Shaping a minibinder against translation initiation factor IF-3

An arginine projects from a strand of Bacillus anthracis translation initiation factor IF-3, offering both a positive charge and a long stem to pack against. It shares the site with valines, polar loops and a helix bearing a phenylalanine.

Target sequence: MMINEQIRAREVRLVGANGDQLGIKSRNDALDLAANLNLDLVLVAPNAKPPVCRIMDYGKFRFEQQKKEKEQRKNQKVISMKEVRLSPTIDEHDFNTKLRNAIKFLEKGDKVKASIRFKGRAITHKEIGQRVLDRFSEACAEVSTIESKPKMEGRSMFLVLAPKNDK

Starting binder, 66 residues: PPPTPAERRKILLDELLFLLGLGGSTRQQQEELIFIIEYDARHAGDSPEMRQVIRAAEAALARVRQ

Predicted starting complex, target first:
Amino acid sequence: MMINEQIRAREVRLVGANGDQLGIKSRNDALDLAANLNLDLVLVAPNAKPPVCRIMDYGKFRFEQQKKEKEQRKNQKVISMKEVRLSPTIDEHDFNTKLRNAIKFLEKGDKVKASIRFKGRAITHKEIGQRVLDRFSEACAEVSTIESKPKMEGRSMFLVLAPKNDK
Amino acid sequence: PPPTPAERRKILLDELLFLLGLGGSTRQQQEELIFIIEYDARHAGDSPEMRQVIRAAEAALARVRQ
């Protein structure tokens, strides 16, 4: 992120140190406000009109962000990706068996790659596989987010589901 | 007077929605904005309201990373 004198915009929308909206300020007024608080002016949305800046202690923020990321790596179990293979013509019993396994993996914190391999002329009817994968991802929606939408790789169609973080 | 925890929650959630709704942001820029909201909530004092803000920020981060 660009900070302080690196910011060249003439006017900015300013967010205060507490997250409150301070309105549109000139670059110099925004810099003065940050300096008077012994804080930094941080360009948080450079493509907004006007650009959005925030007052904060950027060094402290970066240090705590890096510390949090290090702690997440330390506490993170080995995250694996489990593959669940489906048929484009999968019956309901086999589908539900694969689904229960996928939900179990997602609840353990693993990613799930659901894939369909097209054999022979089945590759000319990819829409059937698309429907199976869409149904599978919808059935997992309470415990997952879609990390990768269904796409083809060679003769296989696959998607990737990631476990939800909101527990 | 300083805002109540509920007023602070509204300010931070409104800020989160405003900043993520801006066009032209990269995924990395959106992640940095979400981290800023979470940082503010962690430094606003422990409360059920700030825990809700933290959970909303982490949910938003998961969506951006997909």
């Amino acid at each position: 992120m660009m900070i302080n004198e690196q910011i060249r915009a003439r006017e900015v929308r300013l967010v205060g140190a507490n997250g409150d909206q301070l309105g549109i300020k000139s670059r110099n007024d925004a810099l003065d406000l940050a300096a008077n608080l012994n804080l930094d002016l941080v360009l948080v949305a450079p493509n907004a009109k006007p650009p959005v800046c925030r007052i904060m202690d950027y060094g402290k923020f970066r240090f705590e962000q890096q510390k949090k990321e290090k702690e997440q790596r330390k506490n993170q179990k080995v995250i694996s990706m489990k593959e669940v293979r489906l048929s484009p013509t999968i019956d309901e019993h086999d589908f539900n068996t694969k689904l229960r396994n996928a939900i179990k993996f997602l609840e353990k914190g693993d990613k799930v790659k659901a894939s369909i391999r097209f054999k022979g002329r089945a590759i000319t009817h990819k829409e059937i596989g698309q429907r199976v994968l869409d149904r599978f991802s919808e059935a997992c929606a309470e415990v997952s987010t879609i990390e990768s939408k269904p796409k083809m790789e060679g003769r296989s169609m696959f998607l990737v589901l990631a476990p939800k973080n909101d527990k | 007077p300083p805002p109540t925890p509920a007023e602070r929650r509204k300010i931070l959630l409104d800020e989160l929605l405003f900043l993520l709704g801006l066009g032209g942001s990269t995924r990395q820029q959106q992640e940095e904005l979400i981290f800023i909201i979470e940082y503010d909530a962690r430094h606003a004092g422990d409360s059920p309201e700030m825990r809700q803000v933290i959970r909303a920020a982490e949910a938003a981060l998961a969506r951006v990373r997909q």

All structures here are computer models, and every effect on binding is predicted from them, not measured. Each mutant applies its swaps to the current lead, the best binder so far. Target residues are marked as such; all others are the binder's.

1. Gly24Ser, Phe35Ile and Gln66Ser are predicted to diminish binding. Two loop positions become serine, and helix 2 loses an aromatic ring. Neither this mutant nor the start can be placed reliably on the target, so contacts offer no explanation.

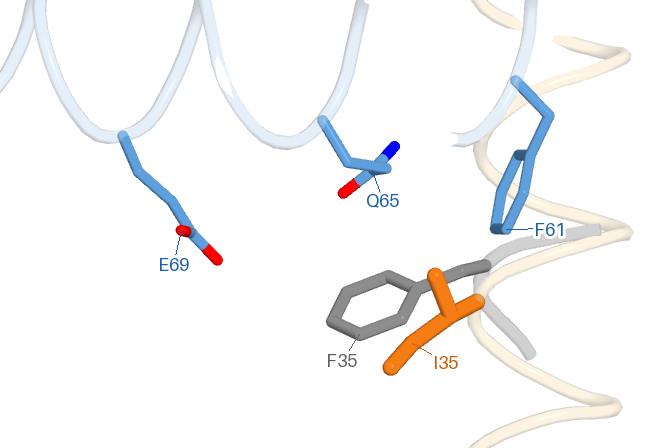
Phe35Ile near target Phe61, Gln65 and Glu69, with the old side chain gray, the new one orange and target residues blue. In every panel, a dashed line is a polar contact in that particular model; the discussion ignores those that don't recur across predictions.

2. With Leu22Asp, Ile36Phe and Asp40Glu, predicted affinity decreases. A loop leucine turns acidic and two helix 2 side chains grow, but the binder's position remains too uncertain to assign a cause.

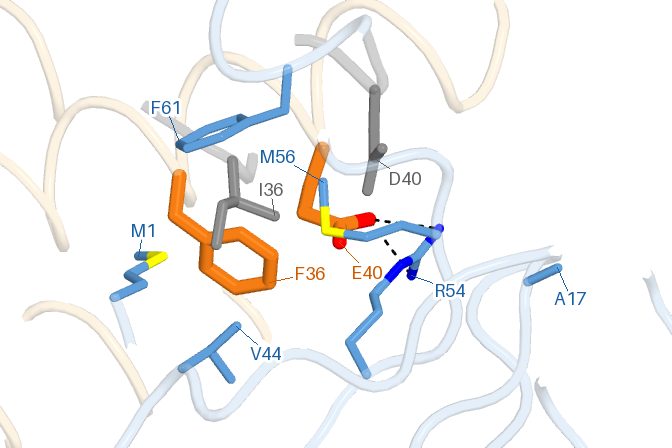
Ile36Phe and Asp40Glu with target Met1, Val44, Arg54, Met56 and Phe61.

3. Phe35Ser, His43Tyr and Gln66Tyr come out behind in the prediction. Aromatic bulk leaves position 35 and is added farther along the chain, again without a dependable model of the complex.

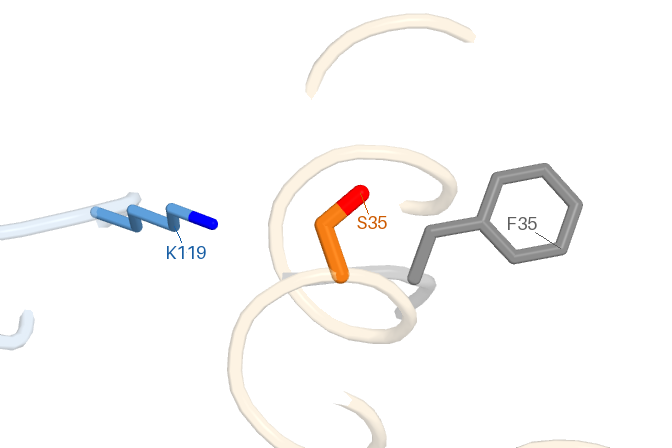
Phe35Ser near target Lys119, with the old binder laid onto the new pose.

4. Phe18Leu, Gln29Asp and Phe35Asp leave predicted binding essentially unchanged. Removing two rings and adding two acids does not settle how the binder docks, and the start remains the current lead.

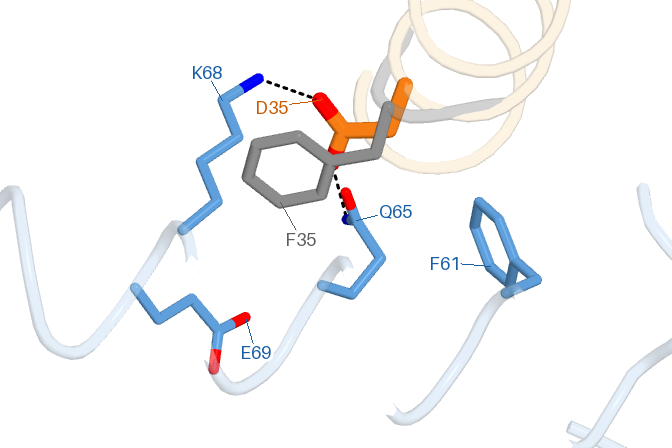
Phe35Asp with target Phe61, Gln65, Lys68 and Glu69.

5. Arg8Tyr, Phe35Arg and Arg42Gln are disfavored by the calculation. They rearrange positive charge on the two helices, but there is no trustworthy interface to interpret.

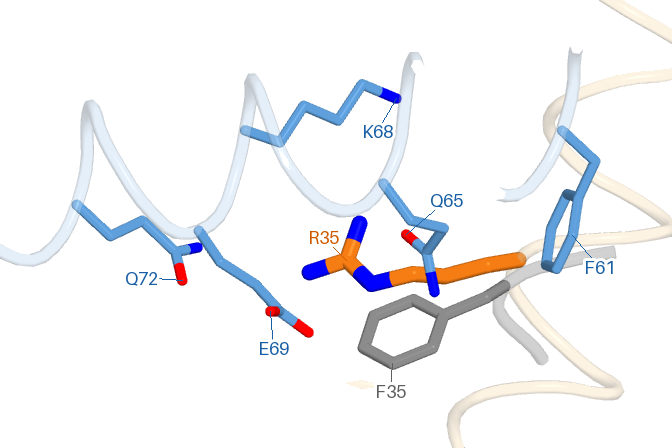
Phe35Arg with target Phe61, Gln65, Lys68, Glu69 and Gln72.

6. With Arg8Ala, Glu15Arg and His43Arg, predicted binding is reduced. The charge at position 15 is reversed, though with docking still unresolved, no single swap can be blamed.

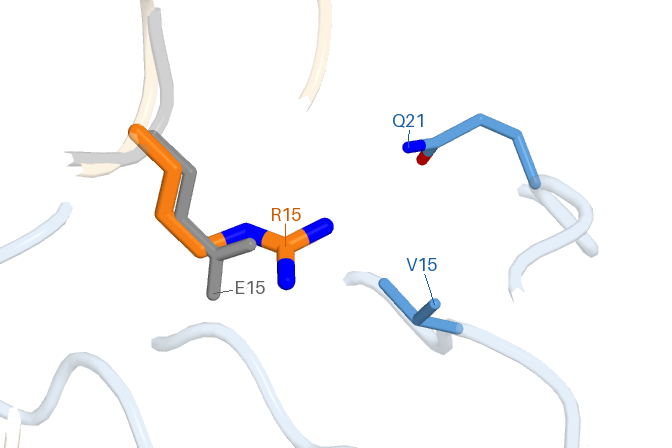
Glu15Arg near target Val15 and Gln21, with the old binder overlaid on the new pose.

7. Gln28Arg, Glu32Asp and Phe35Asn are predicted to boost binding. A defined interface emerges: Asp32 rests against target Met1, and Asn35 against Phe61 and Gln65 of the target helix. Arg28 finds no lasting partner. Shorter side chains at 32 and 35 may let helix 2 settle, although their effects cannot be separated. This mutant becomes the current lead.

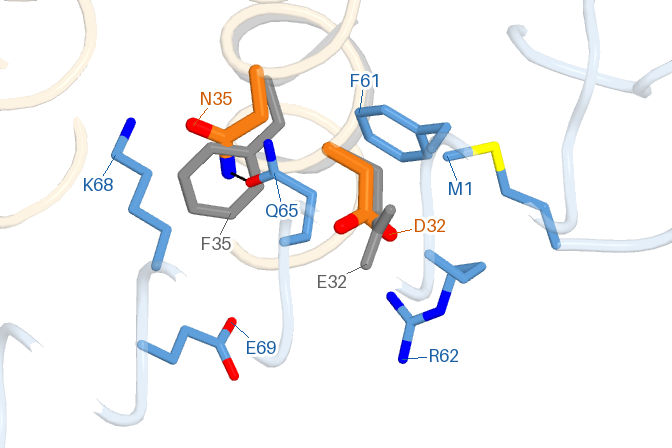
Phe35Asn and Glu32Asp with target Met1, Phe61, Gln65 and Lys68.

8. Ile11Tyr, Gln29Glu and Leu33Ala come out ahead in the prediction and are carried forward. Ile11 met only target Gly19, whereas Tyr11 also covers target Asp20, so a broad ring may suit this loop. Glu29 grazes target Asn47 as well as Pro46, and Ala33 gives up most of the leucine's contact with target Val44. Meanwhile Glu15 leaves target Val15 and Arg54 for a salt bridge with target Arg13.

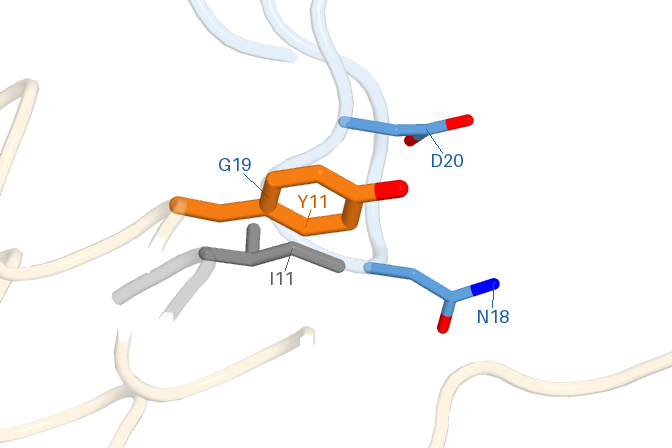
Ile11Tyr beside target Asn18, Gly19 and Asp20.

9. With Glu29Gln, Asn35Tyr and Ile36Phe, predicted affinity decreases sharply. The binder no longer docks convincingly. In the current lead, Ile36 nestles among target Met1, Met56 and Phe61, and Asn35 touches that same phenylalanine. Two new rings may overcrowd this spot, though the charge lost at 29 could also matter.

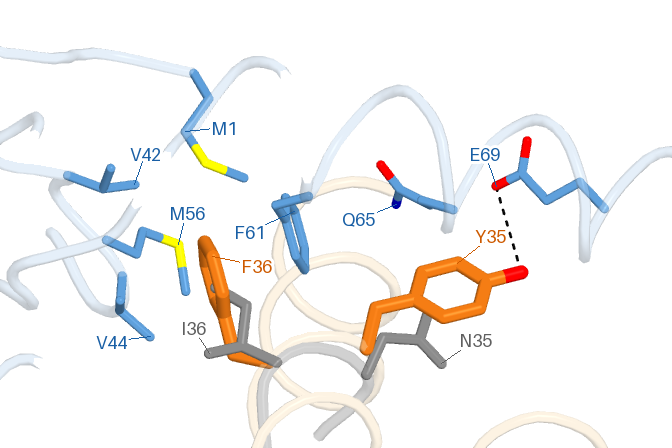
Ile36Phe and Asn35Tyr with target Met1, Val44, Met56, Phe61 and Gln65.

10. Leu19Phe, Ser25Ala and Asp40Thr are strongly favored by the calculation, and all three are kept. Leu19 only brushed target Ala45, while Phe19 lies against target Val44 and Val52, plausibly covering the hydrophobic strand surface better. Ala25 drops a faint contact with target Asn47. Thr40 gives up the aspartate's salt bridge to target Arg54, and Glu15 returns from target Arg13 to Val15 and Arg54. The credit belongs to the combination.

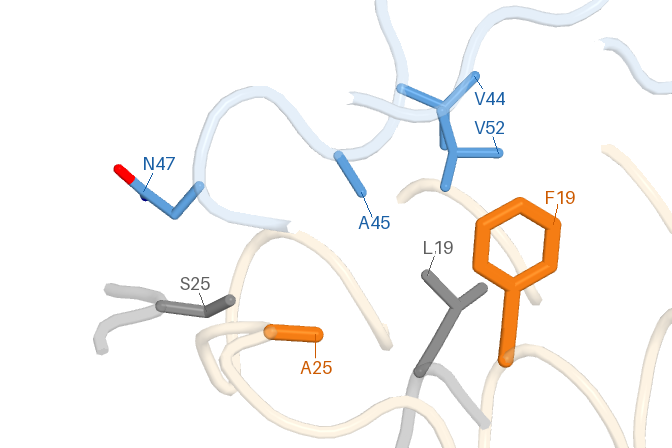
Leu19Phe and Ser25Ala with target Val44, Ala45, Asn47 and Val52.

11. Tyr11Ile, Phe18Leu and Arg28Gln are predicted to diminish binding greatly. Tyr11 spanned target Asn18, Gly19 and Asp20, but Ile11 meets target Gln21 instead. Leu18 only skims target Ala48 and Val52, where the ring pressed on target Arg13, Gln21 and Val52, and Glu15 also loses its packing. Position 28 has no steady partner either way, so the helix 1 swaps are the likelier cause.

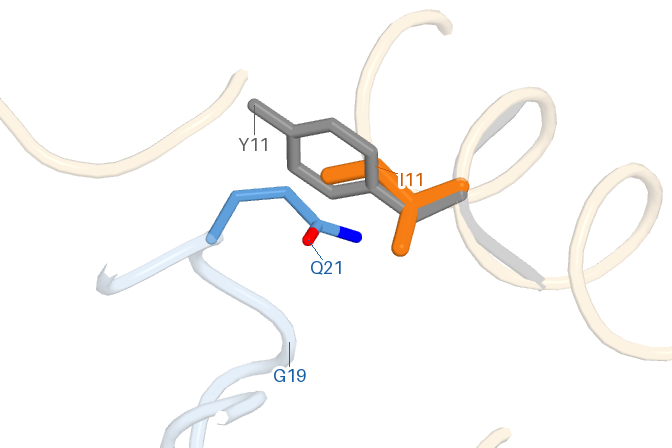
Tyr11Ile near target Gly19 and Gln21, with the old binder laid onto the new pose.

12. Glu15Gln, Phe19Ile and Tyr39Trp come out far behind in the prediction. No reliable docking survives. The swaps neutralize the acid paired with target Arg54, remove the ring on target Val44 and Val52, and enlarge the ring against target Lys60, Phe61 and Glu64. Any of these could be responsible.

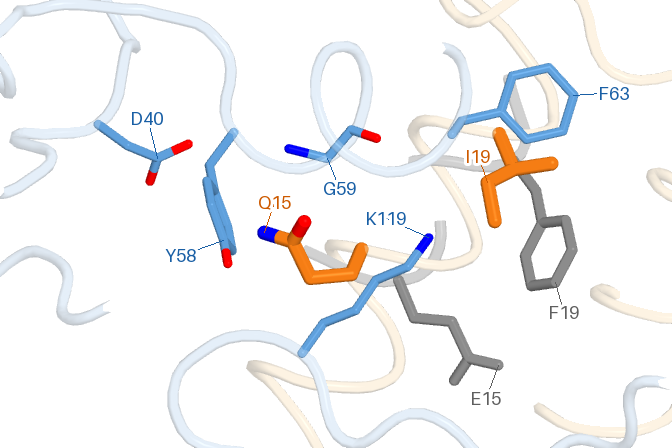
Glu15Gln and Phe19Ile with target Asp40, Tyr58, Phe63 and Lys119, the old binder overlaid on the new pose.

13. With Tyr11Ile, Phe18Ala and Glu29Gln, predicted binding is greatly reduced. Ile11 again moves to target Gln21, and Ala18 holds no contact. Glu29 lay along target Ala45, Pro46 and Asn47, hydrogen bonding to that asparagine's backbone and side chain; Gln29 merely grazes the proline. A carboxylate may be the better acceptor here, but the two lost rings confound the comparison.

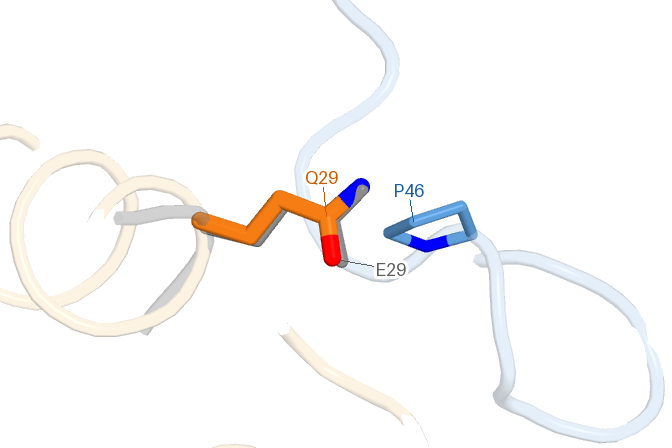
Glu29Gln near target Pro46, with the old binder laid onto the new pose.

14. With Leu17Glu, Gly23Glu and Ser47Thr, predicted affinity increases, making this the current lead. The contacts do not explain why. Positions 17 and 47 have no stable target partner, position 23 brushes target Ala48 before and after, and Pro3 loses its contact with target Asn18.

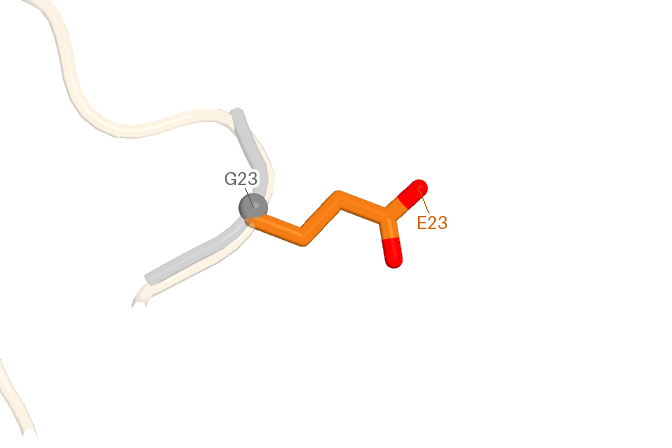
Gly23Glu, with no target residue close enough to draw.

15. Arg8Gln, Glu23Trp and Thr40Glu are strongly disfavored by the calculation. Positions 8 and 23 stay at the fringe, while Glu40 replaces the threonine's hydrogen bond to target Arg54 with a salt bridge. His43 gains a hydrogen bond to target Glu64, but Asn35 leaves target Phe61 and Gln65, and Glu38 loses its salt bridge to target Lys68. Those losses may outweigh the gains.

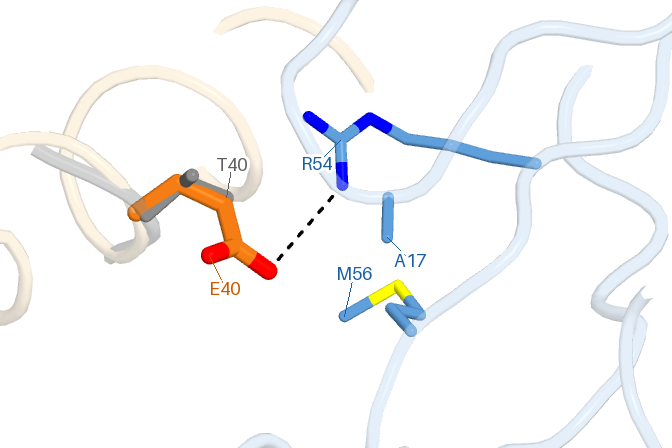
Thr40Glu with target Ala17, Arg54 and Met56.

16. After Phe18Leu, Asn35Leu and Thr40Glu, predicted binding is about unchanged, and the current lead stays. Leu18 keeps target Arg13 but not Val52, and Leu35 keeps target Phe61 but not Gln65. Glu40 again pairs with target Arg54, which suggests that this swap alone does not account for the large drop in mutant 15.

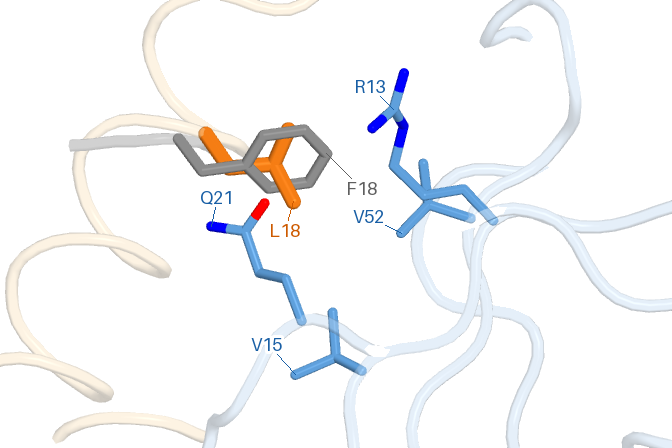
Phe18Leu with target Arg13, Val15, Gln21 and Val52.

17. Ala33Asn, Asn35Leu and His43Tyr are predicted to diminish binding severely. The binder shifts: Tyr43 meets target Ala17 and Asn18, where His43 met target Glu64, and Tyr11 comes off its target loop. Asn33 only skims target Met1 and Val44. Leu35 retains target Phe61 and Gln65 and is tolerated in mutant 16, so suspicion falls on the other two swaps.

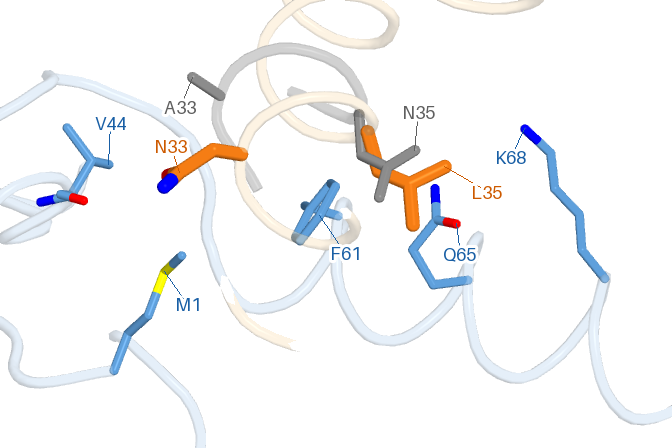
Asn35Leu and Ala33Asn with target Met1, Val44, Phe61, Gln65 and Lys68.

18. Phe18Leu, Asn35Pro and Glu38Leu come out roughly level in the prediction and are not kept. Leu18 trades target Val52 for Gln21, Pro35 still touches target Phe61, and Leu38 forfeits the salt bridge to target Lys68. That bridge appears dispensable, although new contacts, such as Phe19 with target Ala45, may compensate.

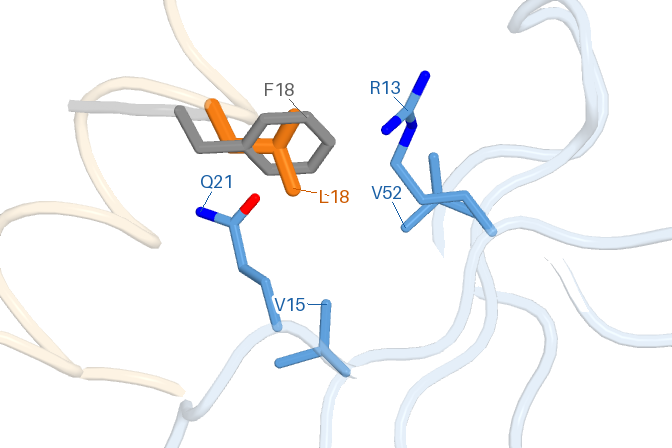
Phe18Leu beside target Arg13, Val15, Gln21 and Val52.

The best design overall is mutant 14, which also carries the swaps of mutants 7, 8 and 10. Its predicted binding is greatly improved over the start, and its interface is modelled with confidence.

Final sequence: PPPTPAERRKYLLDELEFFLGLEGATRREQEDAINIIEYTARHAGDTPEMRQVIRAAEAALARVRQ

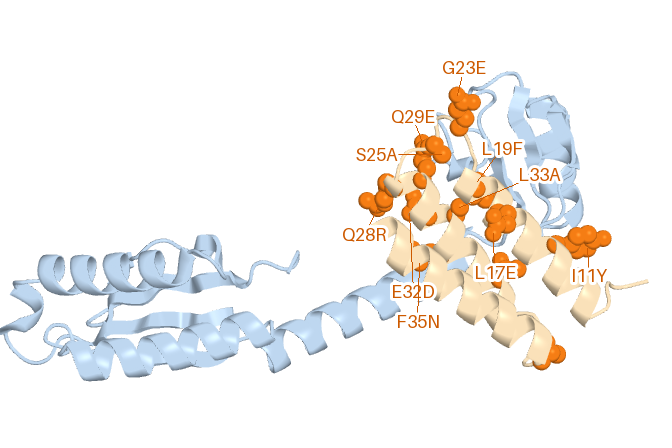
The final complex, with the target pale blue, the binder pale orange and side chains that differ from the start as orange spheres.

What does this target want? Because the swaps come in groups, each positional preference is an inference. On helix 1, the predictions favor a tyrosine at 11 across the target's Asn18 to Asp20 loop, an acid at 15 paired with target Arg54, and a phenylalanine at 19 over target Val44 and Val52. Position 18 suits a sizeable hydrophobic residue, phenylalanine or leucine, beside target Arg13.

On helix 2, they favor a glutamate at 29 hydrogen bonding to target Asn47, a short acid at 32 beside target Met1, and a small residue at 33. Ile36 occupies the largely hydrophobic patch around target Met1, Val44, Met56 and Phe61, while Tyr39 and His43 lie along the target helix. Position 35 tolerates asparagine, leucine or proline, and position 40 can address target Arg54 with threonine or, in some combinations, glutamate.

The predictions disfavor combinations that put aromatic rings at 35 and 36, shrink both 11 and 18, alter 15, 19 and 39 together, or place tyrosine at 43. An added salt bridge is no guarantee of higher predicted affinity; the favored designs keep both helices seated on the target.